The target was the preprotein translocase subunit SecB from Fusobacterium. Its binding site lay mostly across a set of β-strands, where hydrophobic side chains sat among charged and polar ones, with loops adding to the border.

Target sequence: MNESQFLKFNGYEIEQIRFSVNKDFTRENSKIIPKFAFGLISSKENNKKYNVIIGVFYEKEDNQPFLLNLIVRGFFEIGELGNTQILSNAFAILFPYVRSIITDITKHSIVPLVLPTINIAEAIENLEEIMIDSENFKDPN

The binder was a nanobody with this starting sequence: QLQLVESGGGLVQAGGSMRLSCAASRNAAGEMRGWHRQAPGKQRELVAKIQKFPTYAADSVKGRFTISRDNTKNTVYLQMNSLKVEDTAVYYCAAEDWAEYEDYWGQGTQVTVSS

Backbone model:
């Protein structure tokens, strides 16, 4: 494999999770509407190390059955970031774990939640909008 | 009790910029903070959300609005650029108190964008 074109996943952790039942939820005319946030944090110490961030939110104001704030940090090594396909692949590796966490939290409830499929390439299309200050970088070790 | 106070609203012409501020009465660095808006005849909607990172912005404002925070001042900001008439609304800041599972809201500040 070319050193400049590699992608390595080194695990993930939950940065934050908050979950509660929306006691004011009404089933009539309800739609399940997750909101997503994406982030990328580079390391100042090693230009191949990154944190890939996925946030998922369910809001009371959208008549969602739960109030949920979930932020997941994935640990990656990426050769050259200029290839947007490699970055899209990194988010795509992390996303199923995020879906699994939400499924596990809600699967025993009256209203189980399953994250929809999303177009990750579209969601991270503007790299500048998802870059996060390197001071927030975390090394898994 | 957490109290939130918005400031910075007012009248602005389309294409202009405005910065809203939301000062918290105590250290709220761990709380999820957000901006919501309610236009006349519409339901309140989430515009942007932040804890530390990542930030969320609604599709209607992505690329134009940026949420940020200054924990030394217990203040969260909403920078609104390239404003449009449809951005006219009362803007509310909100906080979710992790320890008490309560939502806190400011009183709102009016933003009016003239064509």
């Amino acid at each position: 494999m070319n050193e400049s074109q590699f992608l390595k996943f080194n695990g993930y952790e939950i940065e934050q999770i908050r979950f509660s039942v929306n006691k004011d939820f009404t089933r009539e005319n309800s739609k399940i509407i997750p909101k997503f946030a994406f982030g990328l944090i580079s390391s100042k110490e090693n230009n191949k190390k990154y944190n890939v961030i996925i946030g998922v939110f369910y809001e009371k104001e959208d008549n969602q059955p739960f109030l949920l704030n979930l932020i997941v940090r994935g640990f990656f090594e990426i050769g050259e970031l200029g290839n947007t396909q490699i970055l899209s692949n990194a988010f795509a590796i992390l996303f199923p774990y995020v879906r699994s966490i939400i499924t596990d939290i809600t699967k025993h409830s009256i209203v189980p939640l399953v994250l929809p499929t999303i177009n990750i390439a579209e969601a991270i299309e503007n790299l500048e909008e998802i870059m996060i200050d390197s001071e927030n970088f975390k090394d898994p070790n | 009790q957490l109290q939130l106070v918005e400031s910075g609203g007012g009248l602005v012409q389309a294409g202009g910029s405005m910065r809203l501020s939301c000062a918290a009465s105590r250290n709220a660095a761990g709380e999820m903070r957000g901006w919501h808006r309610q236009a006349p005849g519409k339901q309140r909607e989430l515009v942007a959300k932040i804890q530390k990172f990542p930030t969320y912005a609604a599709d209607s404002v992505k690329g134009r609005f940026t949420i940020s925070r200054d924990n030394t001042k217990n203040t969260v900001y909403l920078q609104m650029n390239s404003l449009k008439v449809e951005d006219t609304a009362v803007y509310y800041c909100a906080a979710e108190d992790w320890a008490e599972y309560e939502d806190y809201w400011g009183q709102g500040t009016q933003v009016t964008v003239s064509s």

All structures and binding outcomes here were computed, not measured. Residues are numbered sequentially along each chain, not by an antibody scheme.

In the starting model, the binder's CDR2 loop placed F53 against target E15, I53, R73, I132 and N136, and P54 against target A37, I53 and I71. From CDR3, W98 rested on target I17 and R18. Salt bridges joined binder K49 to target E59 and binder E96 to target R18. Each trial was built on the running best and compared with it, beginning with this design.

Trial 1 introduced K52Y in CDR2. Due to this mutation, the predicted interaction was undermined. The lysine had only grazed target N136, and the tyrosine variant could not be placed reliably on the target. A flexible, positive side chain may have suited this spot better than a bulky ring, but so slight a contact did not explain the loss.

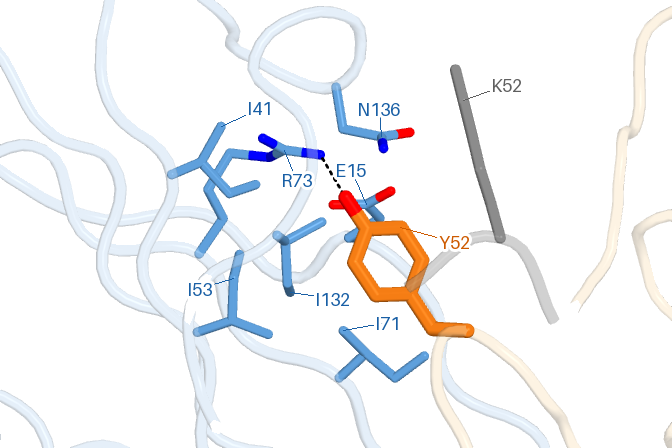
K52Y is shown with target E15, I53, R73 and N136, with the old side chain in gray, the new one in orange and target residues in blue. In every panel, a dashed line is a polar contact in that particular model; the text goes by what most predictions agree on, which may be fewer bonds.

In trial 2, Y56R made predicted binding weaker. This CDR2 tyrosine had lain against target K35, and the variant's binding geometry was uncertain. An aromatic ring can cradle the long carbon chain of a lysine, whereas arginine would bring a second positive charge alongside it, a plausible source of the penalty.

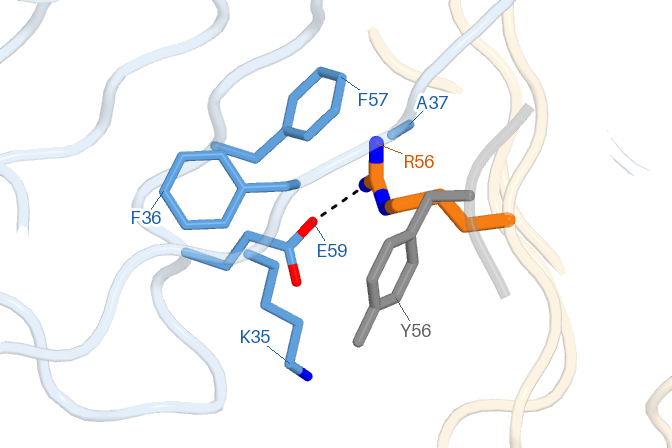
Y56R is shown near target K35, A37, F57 and E59.

In trial 3, modelled engagement of the target by the P54R variant waned. The CDR2 proline had sat on a hydrophobic patch formed by target A37, I53 and I71. No dependable arrangement emerged for the variant, but a long, charged side chain would probably be costly to bury on such a nonpolar surface.

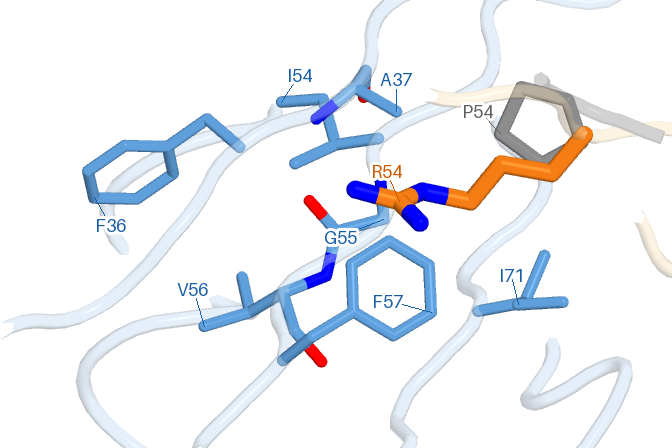
P54R is overlaid on the earlier design's pose, near target A37, G55, F57 and I71.

Trial 4 paired two CDR2 mutations, F53S+T55D. The way I see it, the pair was a large loss for predicted binding. Binder F53 had covered a broad surface around target I53 and I132, while binder T55 had only brushed target A37. Serine would leave most of that surface uncovered, and aspartate would put a charge beside the hydrophobic patch. Either could have hurt, and the variant gave no trustworthy structure to inspect.

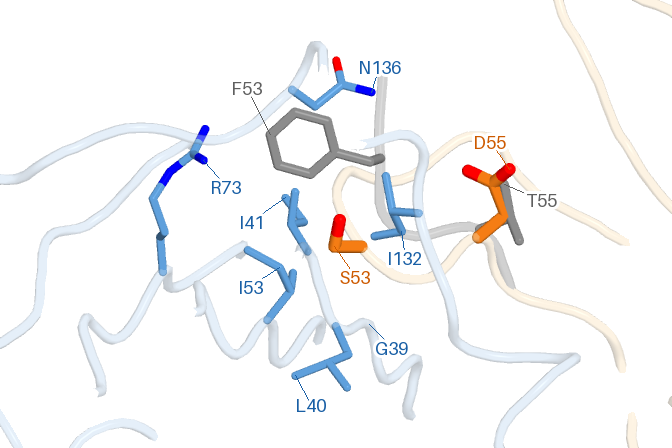
F53S+T55D is overlaid on the earlier design's pose, beside target I41, I53, R73, I132 and N136.

In trial 5, computed binding strength for the D97W variant seemed far lower than for the running best. The CDR3 aspartate had made only glancing contact with target R18, and the variant's position on the target was unresolved. Direct contacts did not account for so large a drop. Perhaps the aspartate supported the loop's shape, or its negative charge helped near the arginine.

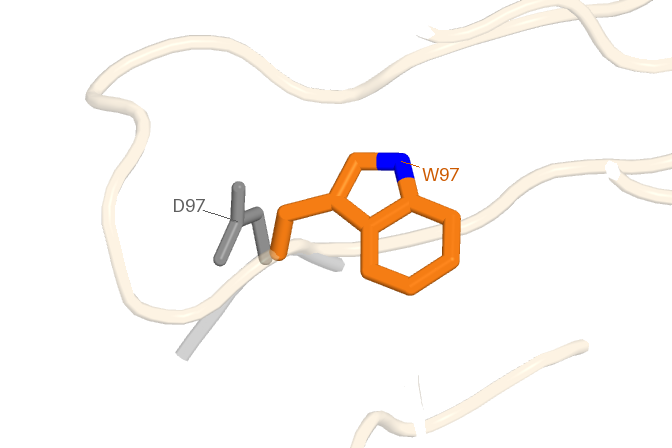
D97W is overlaid on the earlier design's pose, with no target residue near enough to draw.

In trial 6, the binder with Y56L was expected to bind the target less avidly than the running best. Leucine offered a hydrophobic replacement for the ring against target K35, but the variant settled into no clear pose. Since leucine is neutral, charge repulsion could not be the whole story at this position, and something particular to tyrosine seemed to matter.

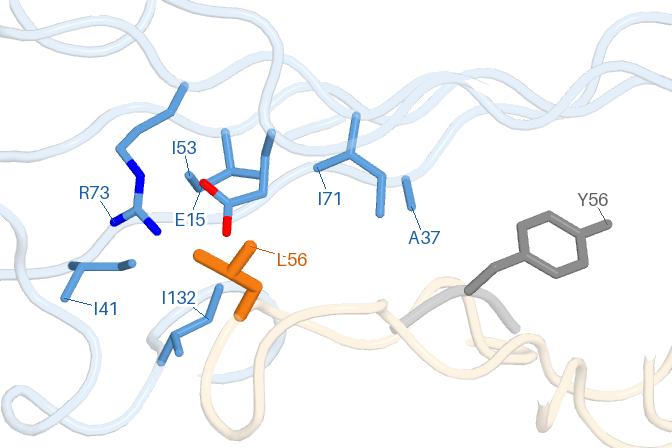
Y56L is overlaid on the earlier design's pose, with target A37, I41, I53 and I71 among the residues drawn.

Trial 7 made the CDR1 mutation M32I. Due to this change, the predicted interaction was reinforced, and the variant became the running best. Methionine had leaned on target F57 and N69, whereas the shorter, branched isoleucine kept no steady contact. Binder Y101 moved from target R18 to S20, binder P54 lost target I71, and binder E96 lost its hydrogen bond to target N69. These changes, mostly losses, did not explain the improvement.

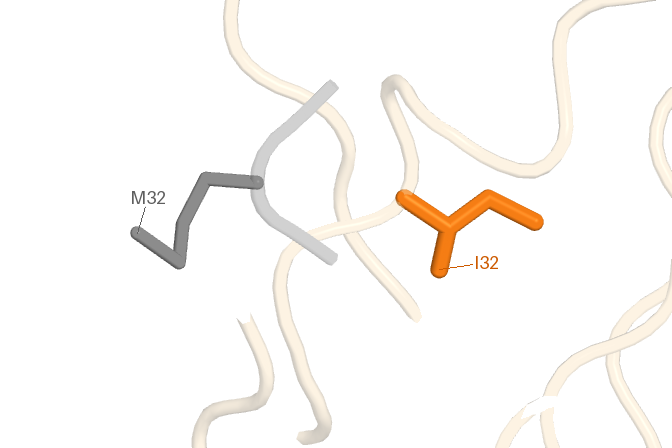
M32I is shown with the old binder overlaid on the new pose and no target residue within drawing range.

In trial 8, R33T made predicted binding no different. The CDR1 arginine had been close to target R18, a like charge, and the small, neutral threonine made no lasting contact. Removing a possible repulsion brought no evident benefit, so the running best kept R33.

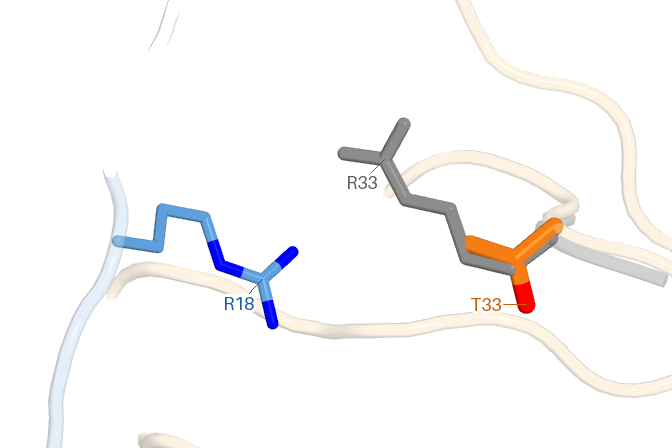
R33T is shown with target R18.

In trial 9, modelled engagement of the target by the F53V+W98V variant waned sharply. In the running best, binder F53 had held its broad CDR2 contact, and binder W98 in CDR3 had lain against target R18, F19 and L67. The variant could not be positioned with confidence. Valine is hydrophobic but has much less reach than either ring, so lost surface coverage was a likely cause, though the two mutations could not be weighed separately.

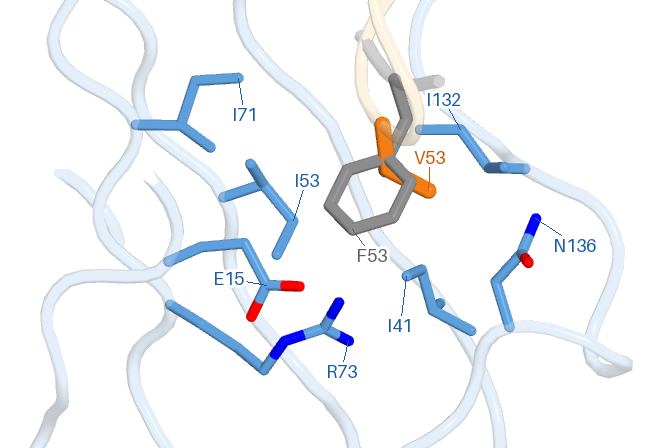
F53V is shown among target E15, I41, I53, R73, I132 and N136.

Trial 10 combined P54L+T55V in CDR2. As I read it, this was a gain for predicted binding, and both mutations joined M32I in the running best. The proline had touched target A37, F38 and I53, while leucine touched A37, I53 and I71. Valine, like the threonine before it, only skimmed target A37. Nearby, binder Q51 gained packing against target Q16, and binder K52 against target E15 and Q16. Leucine may have filled the hydrophobic patch better, or removing proline may have let the backbone adjust, but neither mutation was tested alone.

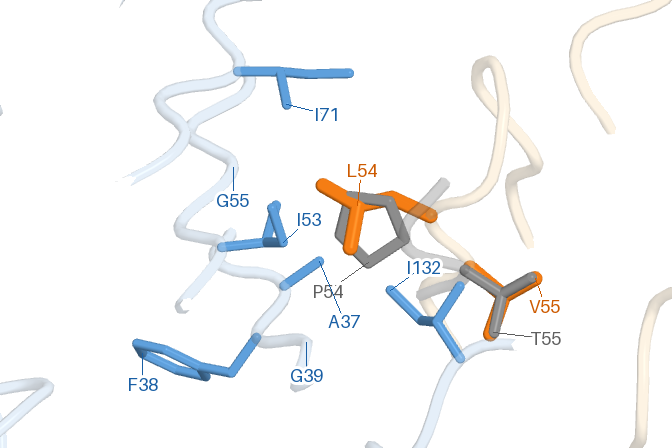
P54L+T55V is shown with target A37, F38, I53 and I71.

In trial 11, computed binding strength for the R33Y+Y56D variant seemed far lower than for the running best. By this stage, binder R33 had been forming salt bridges with target E59 and E61, and binder Y56 still lay on target K35. Neither replacement held a steady contact, even though aspartate could in principle pair with lysine. In the binder's framework, H36 lost its packing on target E61, and L46 on target K35 and E59. New contacts from binder G30 to target Q16 and binder W98 to target N69 apparently did not compensate.

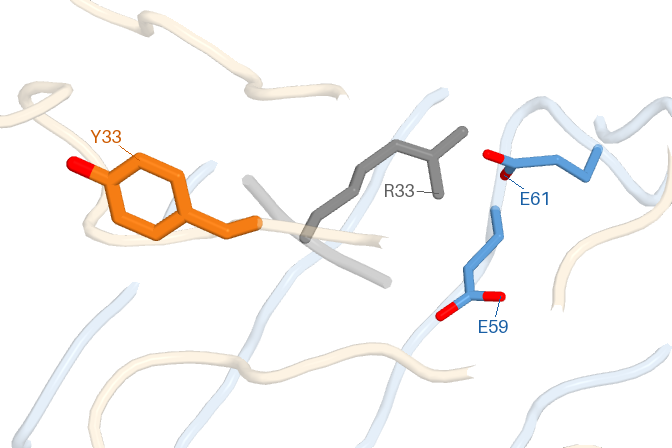
R33Y is shown with target E59 and E61.

In trial 12, the binder with F53I+L54H was expected to bind far less avidly than the running best. The two original side chains had met on target I53, with the leucine also covering target A37 and I71. No reliable complex emerged for the variant. Trading the phenyl ring for a smaller branched chain, and leucine for a more polar histidine, probably spoiled this hydrophobic fit, although each mutation's share was unknown.

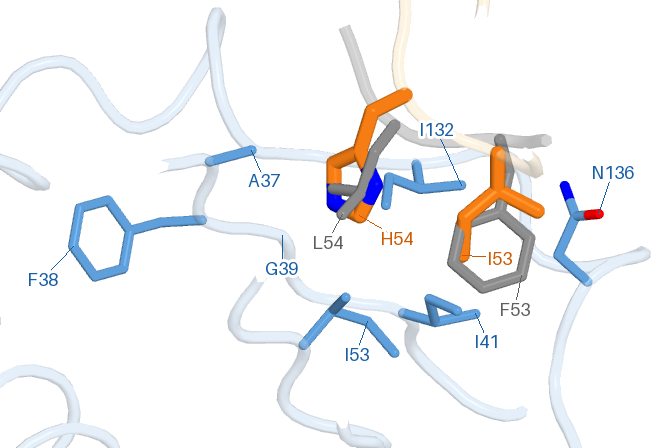
F53I+L54H is shown near target A37, F38, I41, I53 and I132.

In trial 13, I32M made predicted binding stronger, and the restored methionine was carried forward. Isoleucine had lacked a steady contact, whereas methionine reached target F57. Binder R44 gained a salt bridge to target E61, and binder W98 gained packing on target N69. Against that, binder R33 lost both salt bridges, binder K49 left target F57, and binder E96 came near the like-charged target E59. The opposite mutation had been favored in trial 7, so the preference at position 32 may have depended on P54L+T55V, or may have reflected variation between predictions.

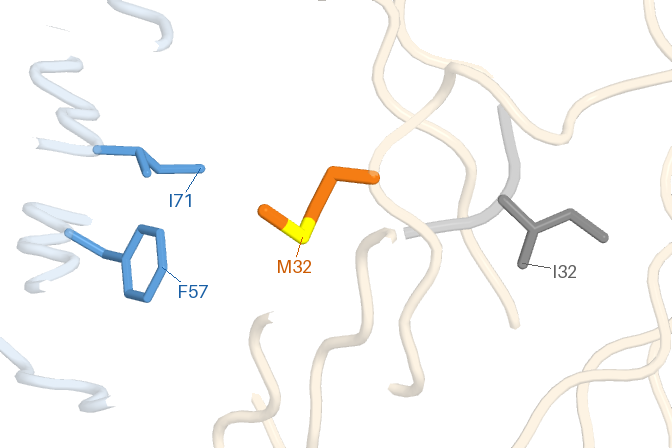
I32M is shown near target F57 and I71, with the old binder overlaid on the new pose.

In trial 14, modelled engagement of the target by the K49G+D103N variant waned. Binder K49 in CDR2 had formed a salt bridge with target E59, and binder D103 in CDR3 another with target R18. Glycine made no stable contact, and asparagine merely brushed target E61. The binder shifted, bringing its Y101 onto target S20, N22 and K60, while target E61 lost its hydrogen bond with binder H36 and its salt bridge with binder R44. One or both of the removed charges probably helped hold the binder in register.

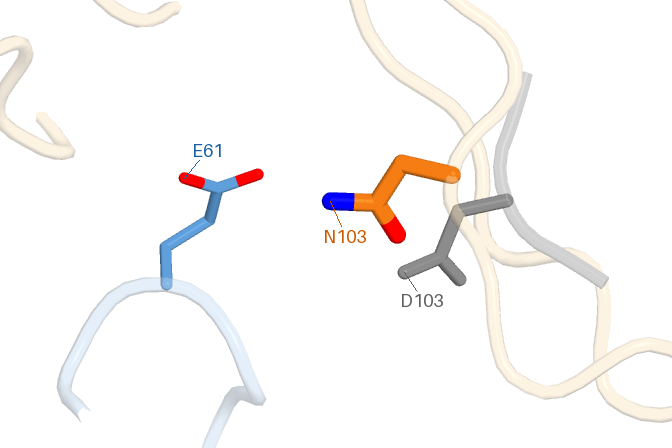
D103N is shown near target E61, with the old binder overlaid on the new pose.

Trial 15 tested L54S+W98Q. To my eye, this was a large loss for predicted binding. Serine kept leucine's contacts with target A37, F38 and I53 but fell short of I71. Tryptophan had spanned target Q16, I17, R18, F57, N69 and I71, whereas glutamine only grazed Q16, R18 and N69. Binder D103 also lost its salt bridge to target R18. Giving up so much nonpolar surface presumably outweighed gains such as a backbone hydrogen bond between binder V55 and target F38.

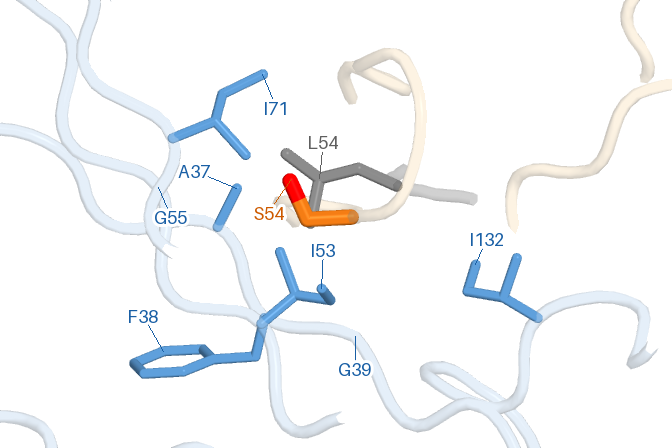
L54S is shown with target A37, F38, I53 and I71.

In trial 16, computed binding strength for the Y56F variant seemed far lower than for the running best. Phenylalanine lacks only tyrosine's hydroxyl group, and its ring still rested on target K35. Elsewhere, the salt bridge between binder R44 and target E61 disappeared. The result suggested that the hydroxyl mattered, but the contacts did not show why it mattered so much.

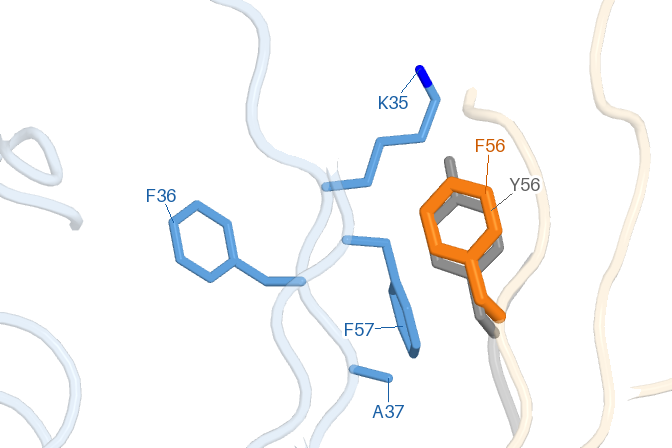
Y56F is shown beside target K35, F36, A37 and F57.

In trial 17, the binder with Y56R was expected to bind far less avidly than the running best. In this background, arginine left target K35 to lie against A37 and F57 and form a salt bridge with E59. The binder moved, its K49 pairing with target E61 and its K52 meeting target E15 and Q16. However, the salt bridges from binder R44 to target E61 and binder E96 to target R18 broke. An attractive local contact seemed to come at the expense of the wider interface.

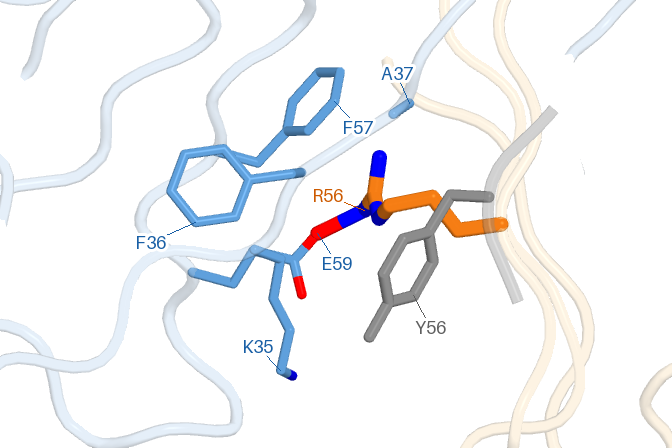
Y56R is shown with target K35, A37, F57 and E59.

The best design overall was the one from trial 13. With methionine back at position 32, it differed from the start only by P54L+T55V. Its predicted binding was far better than the start's, and its interface was modelled with moderate confidence.

Final sequence: QLQLVESGGGLVQAGGSMRLSCAASRNAAGEMRGWHRQAPGKQRELVAKIQKFLVYAADSVKGRFTISRDNTKNTVYLQMNSLKVEDTAVYYCAAEDWAEYEDYWGQGTQVTVSS

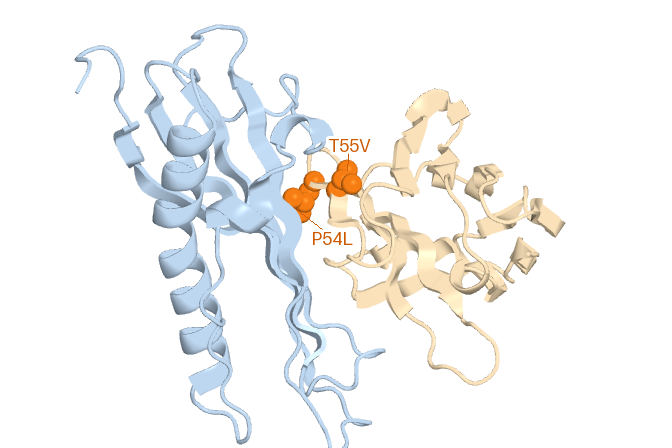
The whole final complex is shown with the target in pale blue, the binder in pale orange and the side chains changed by P54L+T55V as orange spheres.

The predictions favored a binder that covered the target's strands with large hydrophobic side chains: F53 near target I41 and I53, L54 on target A37, F38, I53 and I71, and W98 stretching from target R18 to F57. Binder V55 and M32 added contacts with target M131 and F57, although the preference for methionine was not constant. Much of this evidence came from paired mutations, so it supported the group more firmly than any one member. At binder position 56, beside target K35, tyrosine was preferred to every replacement tried.

Around that core, the predictions favored complementary charges, with binder K49 and R44 facing target E59 and E61, and binder E96 and D103 facing target R18. They argued against shrinking the binder's rings at 53 and 98, placing polar or charged residues at 54, introducing bulky aromatics at 52 or 97, and removing the charges at 49 and 103 together.